# Nanobody substitutions against a Duganella HPt domain

A methionine, long, flexible and hydrophobic, sat at the heart of this helical site on an HPt domain-containing protein from Duganella. The binder was a nanobody, numbered here sequentially rather than by an antibody scheme. Every structure and binding effect below was computed, not measured.

Target: MSTAIYQAIDPAVLMRLAGDRSTFRVLAQTFMEHAPELFRQLVSALQRGDYAAIGRLSHSLKGMTTLVGADRLTAQLQALEVAARSQQPAETPELGRLFMQVLTEVTASVEDDSIAA

Starting nanobody: QVQLQESGGGLVMTGGSLRLSCAVSGRPLIILGMAWFRQAPGKEREFVSGMNLVFDETYSADSVKDRFTISRDKTKNTVYLQMNSLKPEDTAVYYCAASRGFDYDAYDRPSLYRYWGQGTQVTVSS

This is the structural model for those sequences.
Amino acid sequence: MSTAIYQAIDPAVLMRLAGDRSTFRVLAQTFMEHAPELFRQLVSALQRGDYAAIGRLSHSLKGMTTLVGADRLTAQLQALEVAARSQQPAETPELGRLFMQVLTEVTASVEDDSIAA
Amino acid sequence: QVQLQESGGGLVMTGGSLRLSCAVSGRPLIILGMAWFRQAPGKEREFVSGMNLVFDETYSADSVKDRFTISRDKTKNTVYLQMNSLKPEDTAVYYCAASRGFDYDAYDRPSLYRYWGQGTQVTVSS
């Protein structure tokens, strides 16, 4: 079952937005090209305790993770954004591991012809 | 299609050094992980060193971690294996491998890697 491959994302969410396989691939590739840099910047902001940057980067990345149905990562980014608005730290254990799982699954979805509109 | 080409192998004396290169070419897909494996005659292919290309995190097998270093040059799409203090037991064919995904629990398994080079021979003499 194609759903057994996807544990961190829901590619049906992106397909519903895209409407066809060609558009799906473009949007997934856009995620693959842009999300890693946003995530690297977020990690740097977390290390510095820069709450303004944490808030902005969490918000921006959350917009992308929502599109690919990455519910667990989206929830962690929401928690970071909320905490940053109150200038509070938030615990996000294994954030990097979860991000890499999401990215790996988005990459796999580009070649998965079983995902239909 | 992703293509991998190793270079830098050869014959070296015990205690010597070599630097292997793996040039990555082809289009269009993002590569998230790369690794070096080696295979000596009569043995299974074994993990040597690998890299998470998103975060530049590196990993090495315990047997080589003090002597071998993996690195990359993003501008050349090239990954390197610097091998120092070489021993006869390092004699093997060395393979570069690449994956479109990365798994923190399985980066040392050949099954993670979809793309493989042809291999380059490293021979360490006494």

## Round 1: Leu32→Thr and Gly101→Thr

The calculation strongly disfavored this pair. In CDR1, Leu32 had rested against target Leu103, while Gly101 in CDR3 grazed target Thr104. Threonine offers less hydrophobic surface than leucine and less backbone freedom than glycine, but no reliable binding mode emerged to show which mattered.

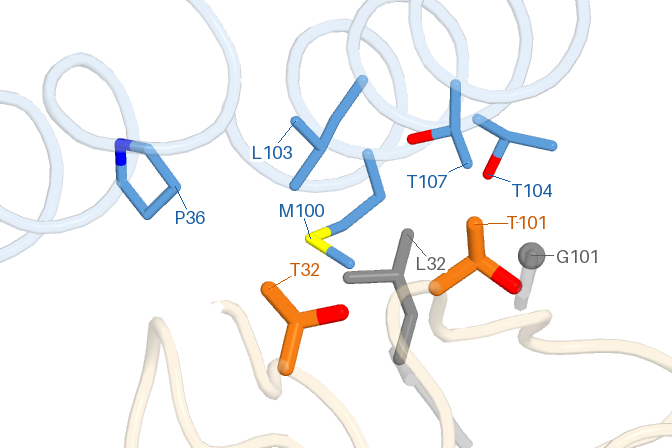
Leu32→Thr and Gly101→Thr near target Leu103 and Thr104, with old side chains gray, new ones orange and target residues blue. Throughout, dashed lines are the polar contacts of just the one model drawn; the text follows the consensus of the predictions, so the two can differ.

## Round 2: Arg100→Asn and Arg114→Trp

A much weaker binder was expected. Both CDR3 arginines had formed salt bridges with target Glu111, and Arg100 also hydrogen-bonded to the backbone of target Thr107. The variant could not be placed confidently, plausibly because both positive charges were gone.

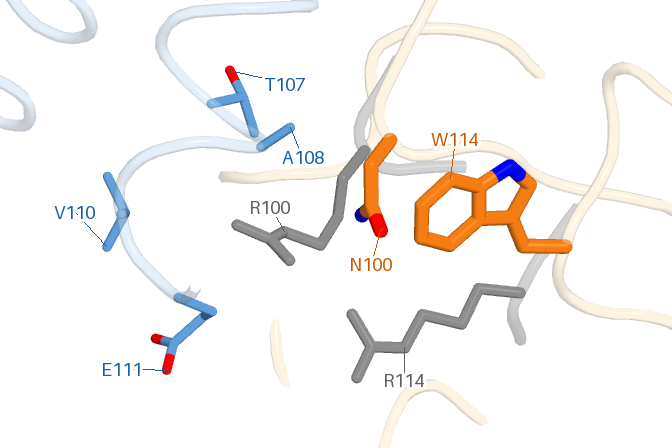
Arg100→Asn and Arg114→Trp near target Thr107 and Glu111.

## Round 3: Leu32→Tyr and Phe55→Leu

This pair was favored by the calculation and became the running best. Tyr32 kept the contact with target Leu103 and added a hydrogen bond to the backbone of target Met32, which leucine's side chain cannot make. In CDR2, Phe55 had touched target Phe39, Arg40, Phe99 and Met100; the smaller Leu55 kept only Phe39. Its neighbors Asn52 and Val54 gained contacts with target Met100 and Pro36, respectively.

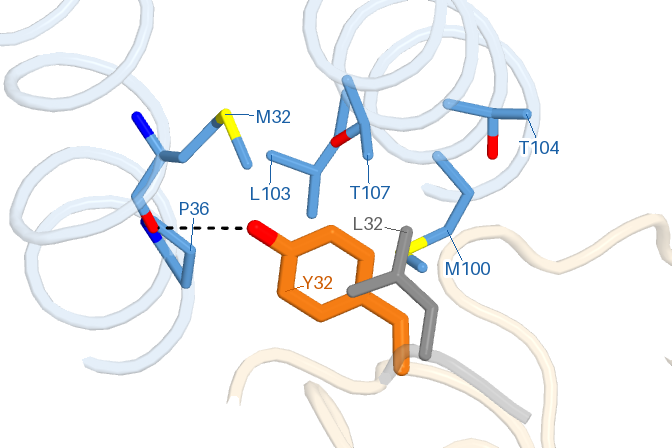
Leu32→Tyr among target Met32, Pro36 and Leu103.

## Round 4: Arg100→His and Phe102→Tyr

The result was expected to bind more weakly than the running best. His100 stayed against target Thr107 but lost the salt bridge to target Glu111, as suits a shorter, mostly neutral residue. In CDR3, Tyr102 retained the backbone hydrogen bond to target Thr104 but lost phenylalanine's packing on target Met100.

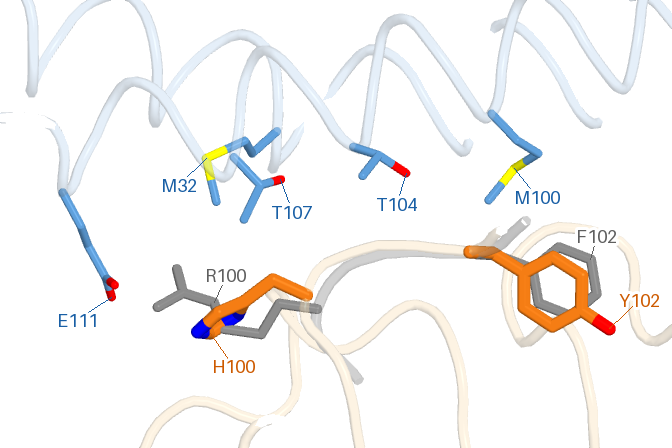
Arg100→His and Phe102→Tyr near target Met100, Thr104, Thr107 and Glu111.

## Round 5: Tyr32→Phe and Asp56→Glu

These substitutions were heavily disfavored by the calculation. Phe32 lay against target Met32, Pro36, Leu103 and Thr107 but, lacking a hydroxyl, lost the hydrogen bond. In CDR2, the longer Glu56 dropped Asp56's salt bridge to target Arg40. Broader packing apparently could not replace the two polar links.

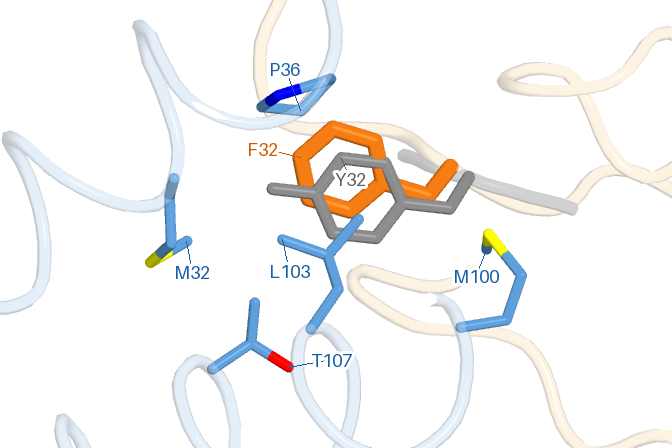
Tyr32→Phe among target Met32, Pro36, Leu103 and Thr107.

## Round 6: Ile30→Pro and Phe102→Trp

A stronger binder was expected, and both substitutions were carried forward. Pro30 in CDR1 touched target Met32 as isoleucine had, and Trp102 preserved the packing on target Met100 and the backbone bond to target Thr104. The contacts did not explain the gain; a stiffer loop or larger ring may have helped.

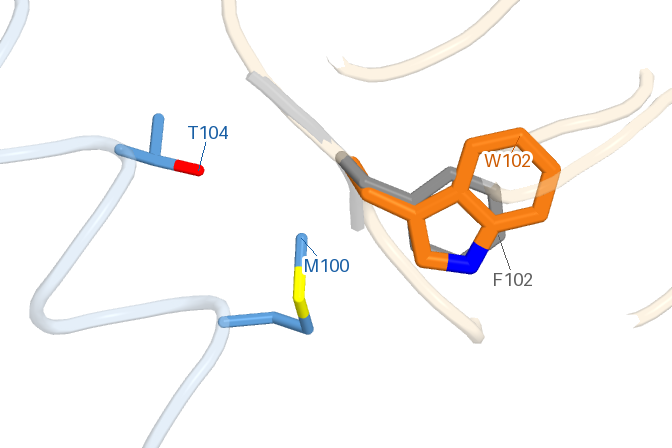
Phe102→Trp beside target Met100 and Thr104.

## Round 7: Leu29→Tyr and Asn52→Phe

The calculation disfavored this variant by a wide margin. Leu29 in CDR1 had made no lasting target contact, and Asn52 only brushed target Met100. With two rings installed, no dependable complex was found.

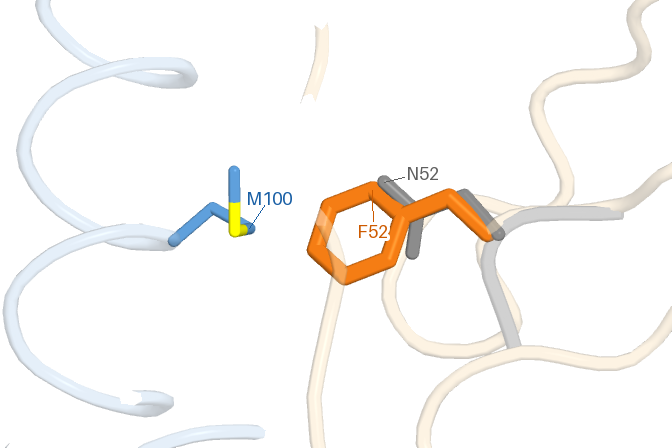
Asn52→Phe beside target Met100.

## Round 8: Leu29→Gly and Asn52→Phe

This variant, too, was expected to bind far more weakly and had no trustworthy placement. Since the outcome was the same with a large or a tiny residue at position 29, the shared Phe52 was the likelier cause, perhaps through crowding near target Met100.

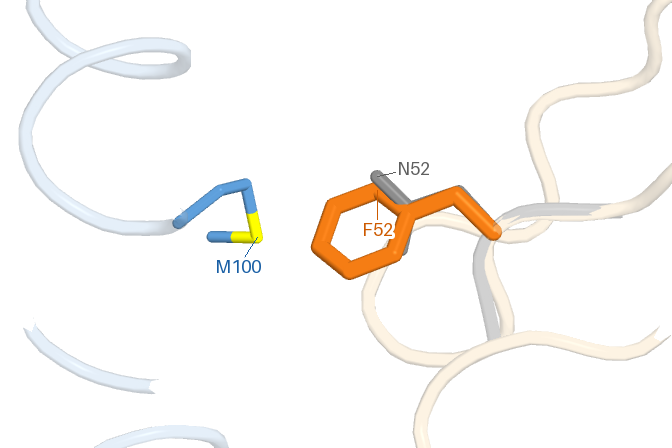
Asn52→Phe and target Met100.

## Round 9: Asn52→Gln and Tyr104→Leu

The pair was disfavored by the calculation. Gln52 reached target Met100 more fully, and binder Leu55 gained target Arg40 and Val43. However, Tyr104 in CDR3 had covered both target Arg97 and Met100, whereas Leu104 kept only Arg97, suggesting that a flat ring spanned this surface better.

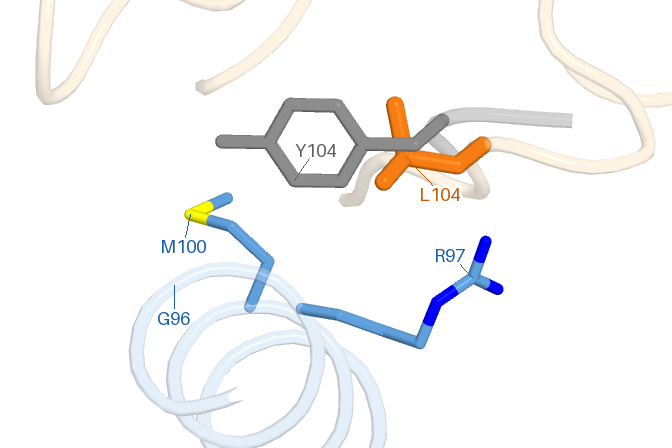
Tyr104→Leu beside target Gly96, Arg97 and Met100.

## Round 10: Arg100→His, Trp102→Tyr and Ala106→Thr

The calculation favored this trio, making it the running best. His100 gave up the salt bridge to target Glu111 and scarcely met target Thr107. Tyr102 kept its backbone bond but left target Met100, and CDR3 position 106 had no stable contact before or after.

The gains lay elsewhere: Leu29 reached target Glu111, Tyr32 hydrogen-bonded to target Thr107, and Val54 traded target Pro36 for Leu103. His100 and Tyr102 had been disfavored together in round 4, so their effect seemed to depend on Pro30, Thr106 or both.

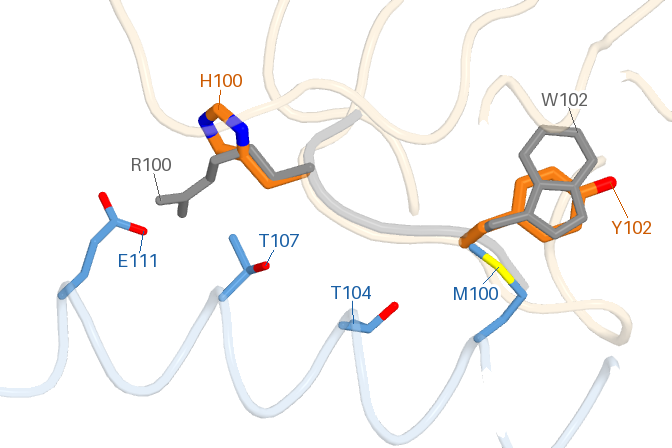
Trp102→Tyr and Arg100→His near target Met100, Thr104, Thr107 and Glu111.

## Round 11: Leu29→Ile and Tyr104→Phe

Despite the conservative chemistry, a far weaker binder was expected. Leu29 had touched target Val110 and Glu111, and Ile29 kept only the latter. Phe104 matched tyrosine's packing on target Gly96, Arg97 and Met100. Binder Lys74 came near target Arg40, a possible repulsion, but these shifts hardly explained so large a drop.

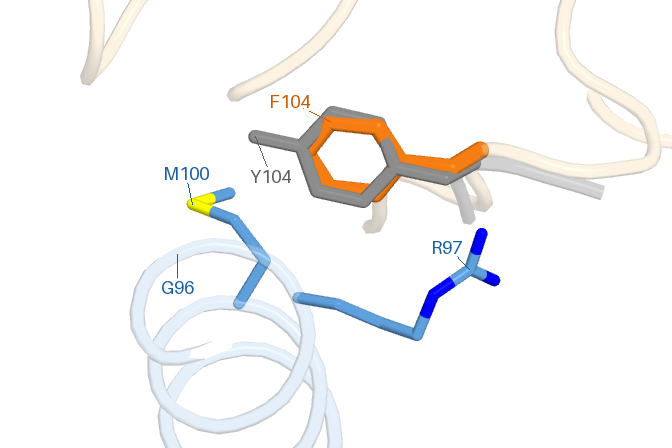
Tyr104→Phe against target Gly96, Arg97 and Met100.

## Round 12: Leu29→Tyr, Pro30→Tyr and Val54→Tyr

The three tyrosines were sharply disfavored by the calculation. Tyr29 lost target Val110 and Glu111, which Tyr30 took over while hydrogen-bonding to target Gln29. Tyr54 bonded to target Thr107 and the Leu103 backbone but lost Val54's backbone bond to target Arg40. The nanobody shifted, perhaps to fit the added bulk, and lost Tyr32's links to target Leu103 and Thr107 along with Arg114's salt bridge.

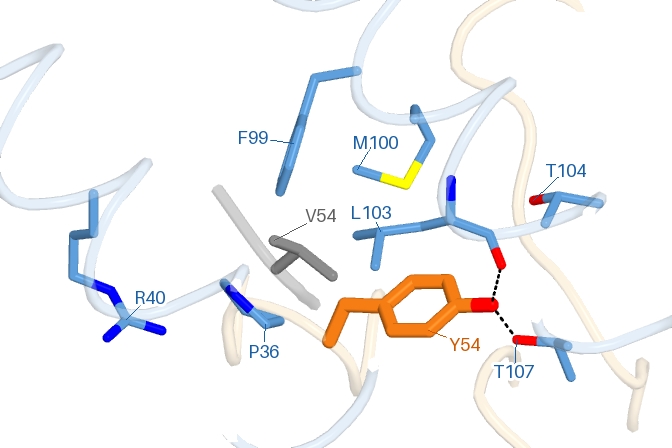
Val54→Tyr among target Arg40, Met100, Leu103 and Thr107.

## Round 13: Pro30→Thr and Tyr32→His

Expected binding was much weaker. Thr30 lay against target Met32 and Glu33, where proline had only skimmed Met32. The shorter His32 kept target Leu103 but exchanged target Thr107 for Pro36 and Met32, bonding to the latter's backbone. Leu29 also left target Glu111, so CDR1 seemed to have drifted toward the other helix.

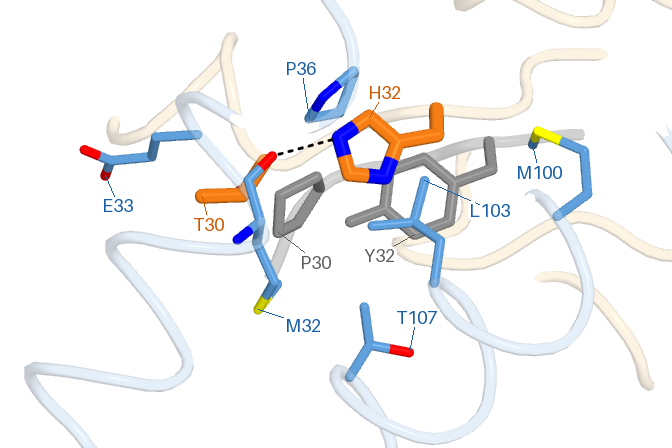
Tyr32→His and Pro30→Thr near target Met32, Glu33, Pro36 and Leu103.

## Round 14: Leu29→Trp and Tyr104→Met

The calculation strongly disfavored these substitutions. Bulky Trp29 kept target Val110 but swapped Glu111 for Met32, and binder Tyr32 lost target Thr107. Met104, like leucine earlier, held only target Arg97, again suggesting that covering target Gly96 and Met100 took a ring.

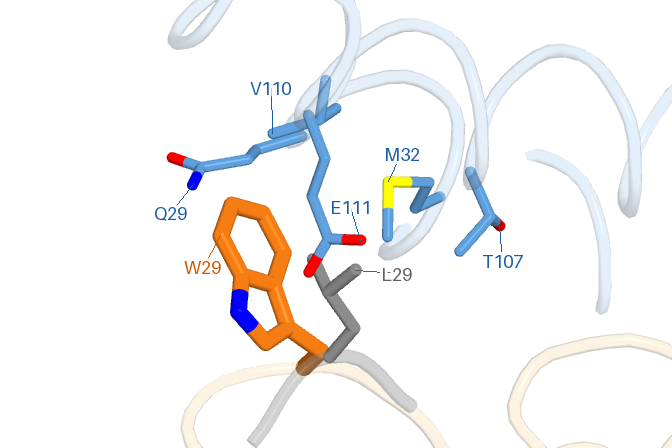
Leu29→Trp near target Met32, Val110 and Glu111.

## Round 15: Leu29→Val, Pro30→Ser and Asp105→Ser

This variant was expected to be a far weaker binder. The shorter Val29 lost target Val110 and Glu111, while Ser30, like proline, only grazed target Met32. In CDR3, neutral Ser105 could not maintain Asp105's salt bridge to target Arg97. Tyr32 also lost target Thr107, leaving several possible causes.

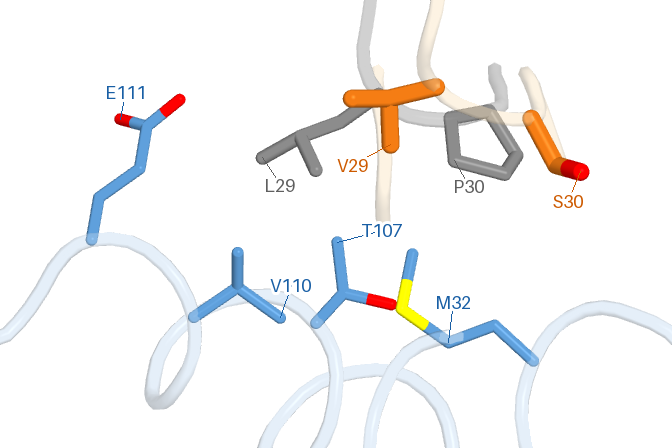
Leu29→Val and Pro30→Ser near target Met32, Val110 and Glu111.

## Round 16: Tyr32→Leu and His100→Arg

Restoring these two starting residues was heavily disfavored by the calculation. Arg100 regained its salt bridge to target Glu111. Leu32 touched target Met100 and Leu103 but lost tyrosine's packing and hydrogen bond at target Thr107, and binder Lys74 approached the like-charged target Arg40. The recovered bridge apparently did not compensate.

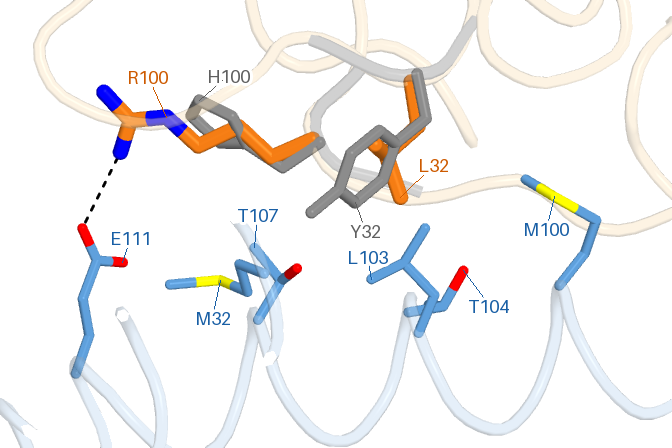
Tyr32→Leu and His100→Arg near target Leu103, Thr107 and Glu111.

## Round 17: Leu55→Ala, His100→Phe and Arg114→His

A much weaker binder was expected, and no convincing complex formed. Alanine removed most of the side chain that had met target Phe39, and Phe100 replaced a residue in marginal contact with target Thr107. His114 removed the charge paired with target Glu111.

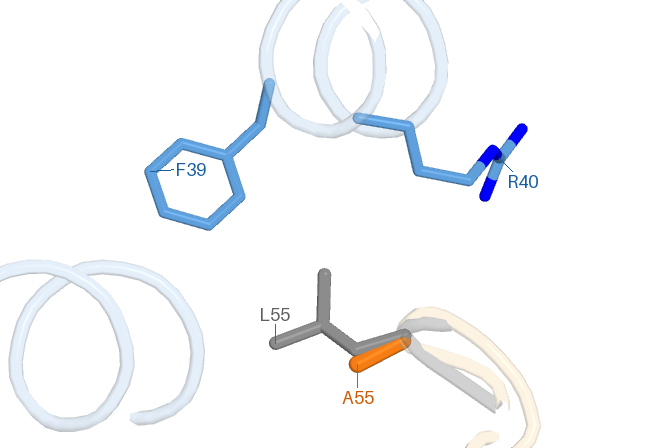
Leu55→Ala near target Phe39 and Arg40, with the variant laid onto the earlier design's pose.

## What this target wants

The round 10 design was best overall, with a confidently modelled interface, and was expected to bind far more strongly than the start. It carried Ile30→Pro, Leu32→Tyr, Phe55→Leu, Arg100→His, Phe102→Tyr and Ala106→Thr.

Final nanobody: QVQLQESGGGLVMTGGSLRLSCAVSGRPLPIYGMAWFRQAPGKEREFVSGMNLVLDETYSADSVKDRFTISRDKTKNTVYLQMNSLKPEDTAVYYCAASHGYDYDTYDRPSLYRYWGQGTQVTVSS

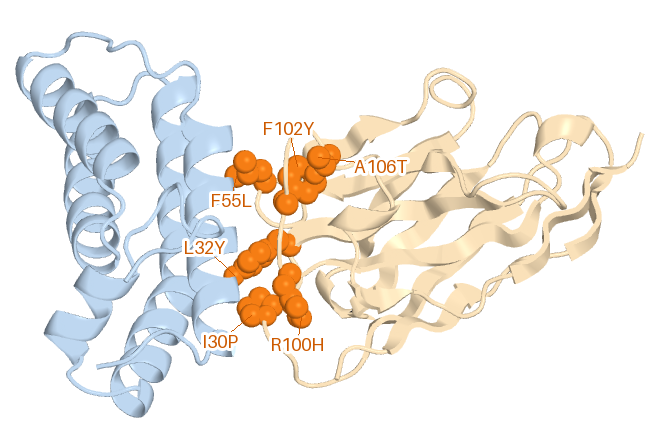
The whole final complex, with the target pale blue, the binder pale orange and side chains that differ from the start as orange spheres.

Substitutions always came in groups, so individual preferences remain inferences. In CDR1, the predictions favored leucine at 29 against target Val110 and Glu111, proline at 30, and tyrosine at 32, whose ring met target Leu103 while its hydroxyl could reach Thr107. In CDR2, they favored compact Asn52 and Val54 over target Met100, with Leu55 against target Phe39. In CDR3, they favored Tyr104 across target Gly96, Arg97 and Met100.

Two salt bridges flanked this hydrophobic center: binder Asp105 to target Arg97, and binder Arg114 to target Glu111. Backbone hydrogen bonds tied binder positions 54 and 102 to target Arg40 and Thr104, respectively, and position 102 accepted any of the three aromatics tried.

The predictions argued against variants with rings at 52 or 54, replacements for Leu29, Tyr32 or Tyr104, or loss of the charge at 105 or 114. The second bridge to target Glu111, from binder position 100, proved dispensable in the best modelled design.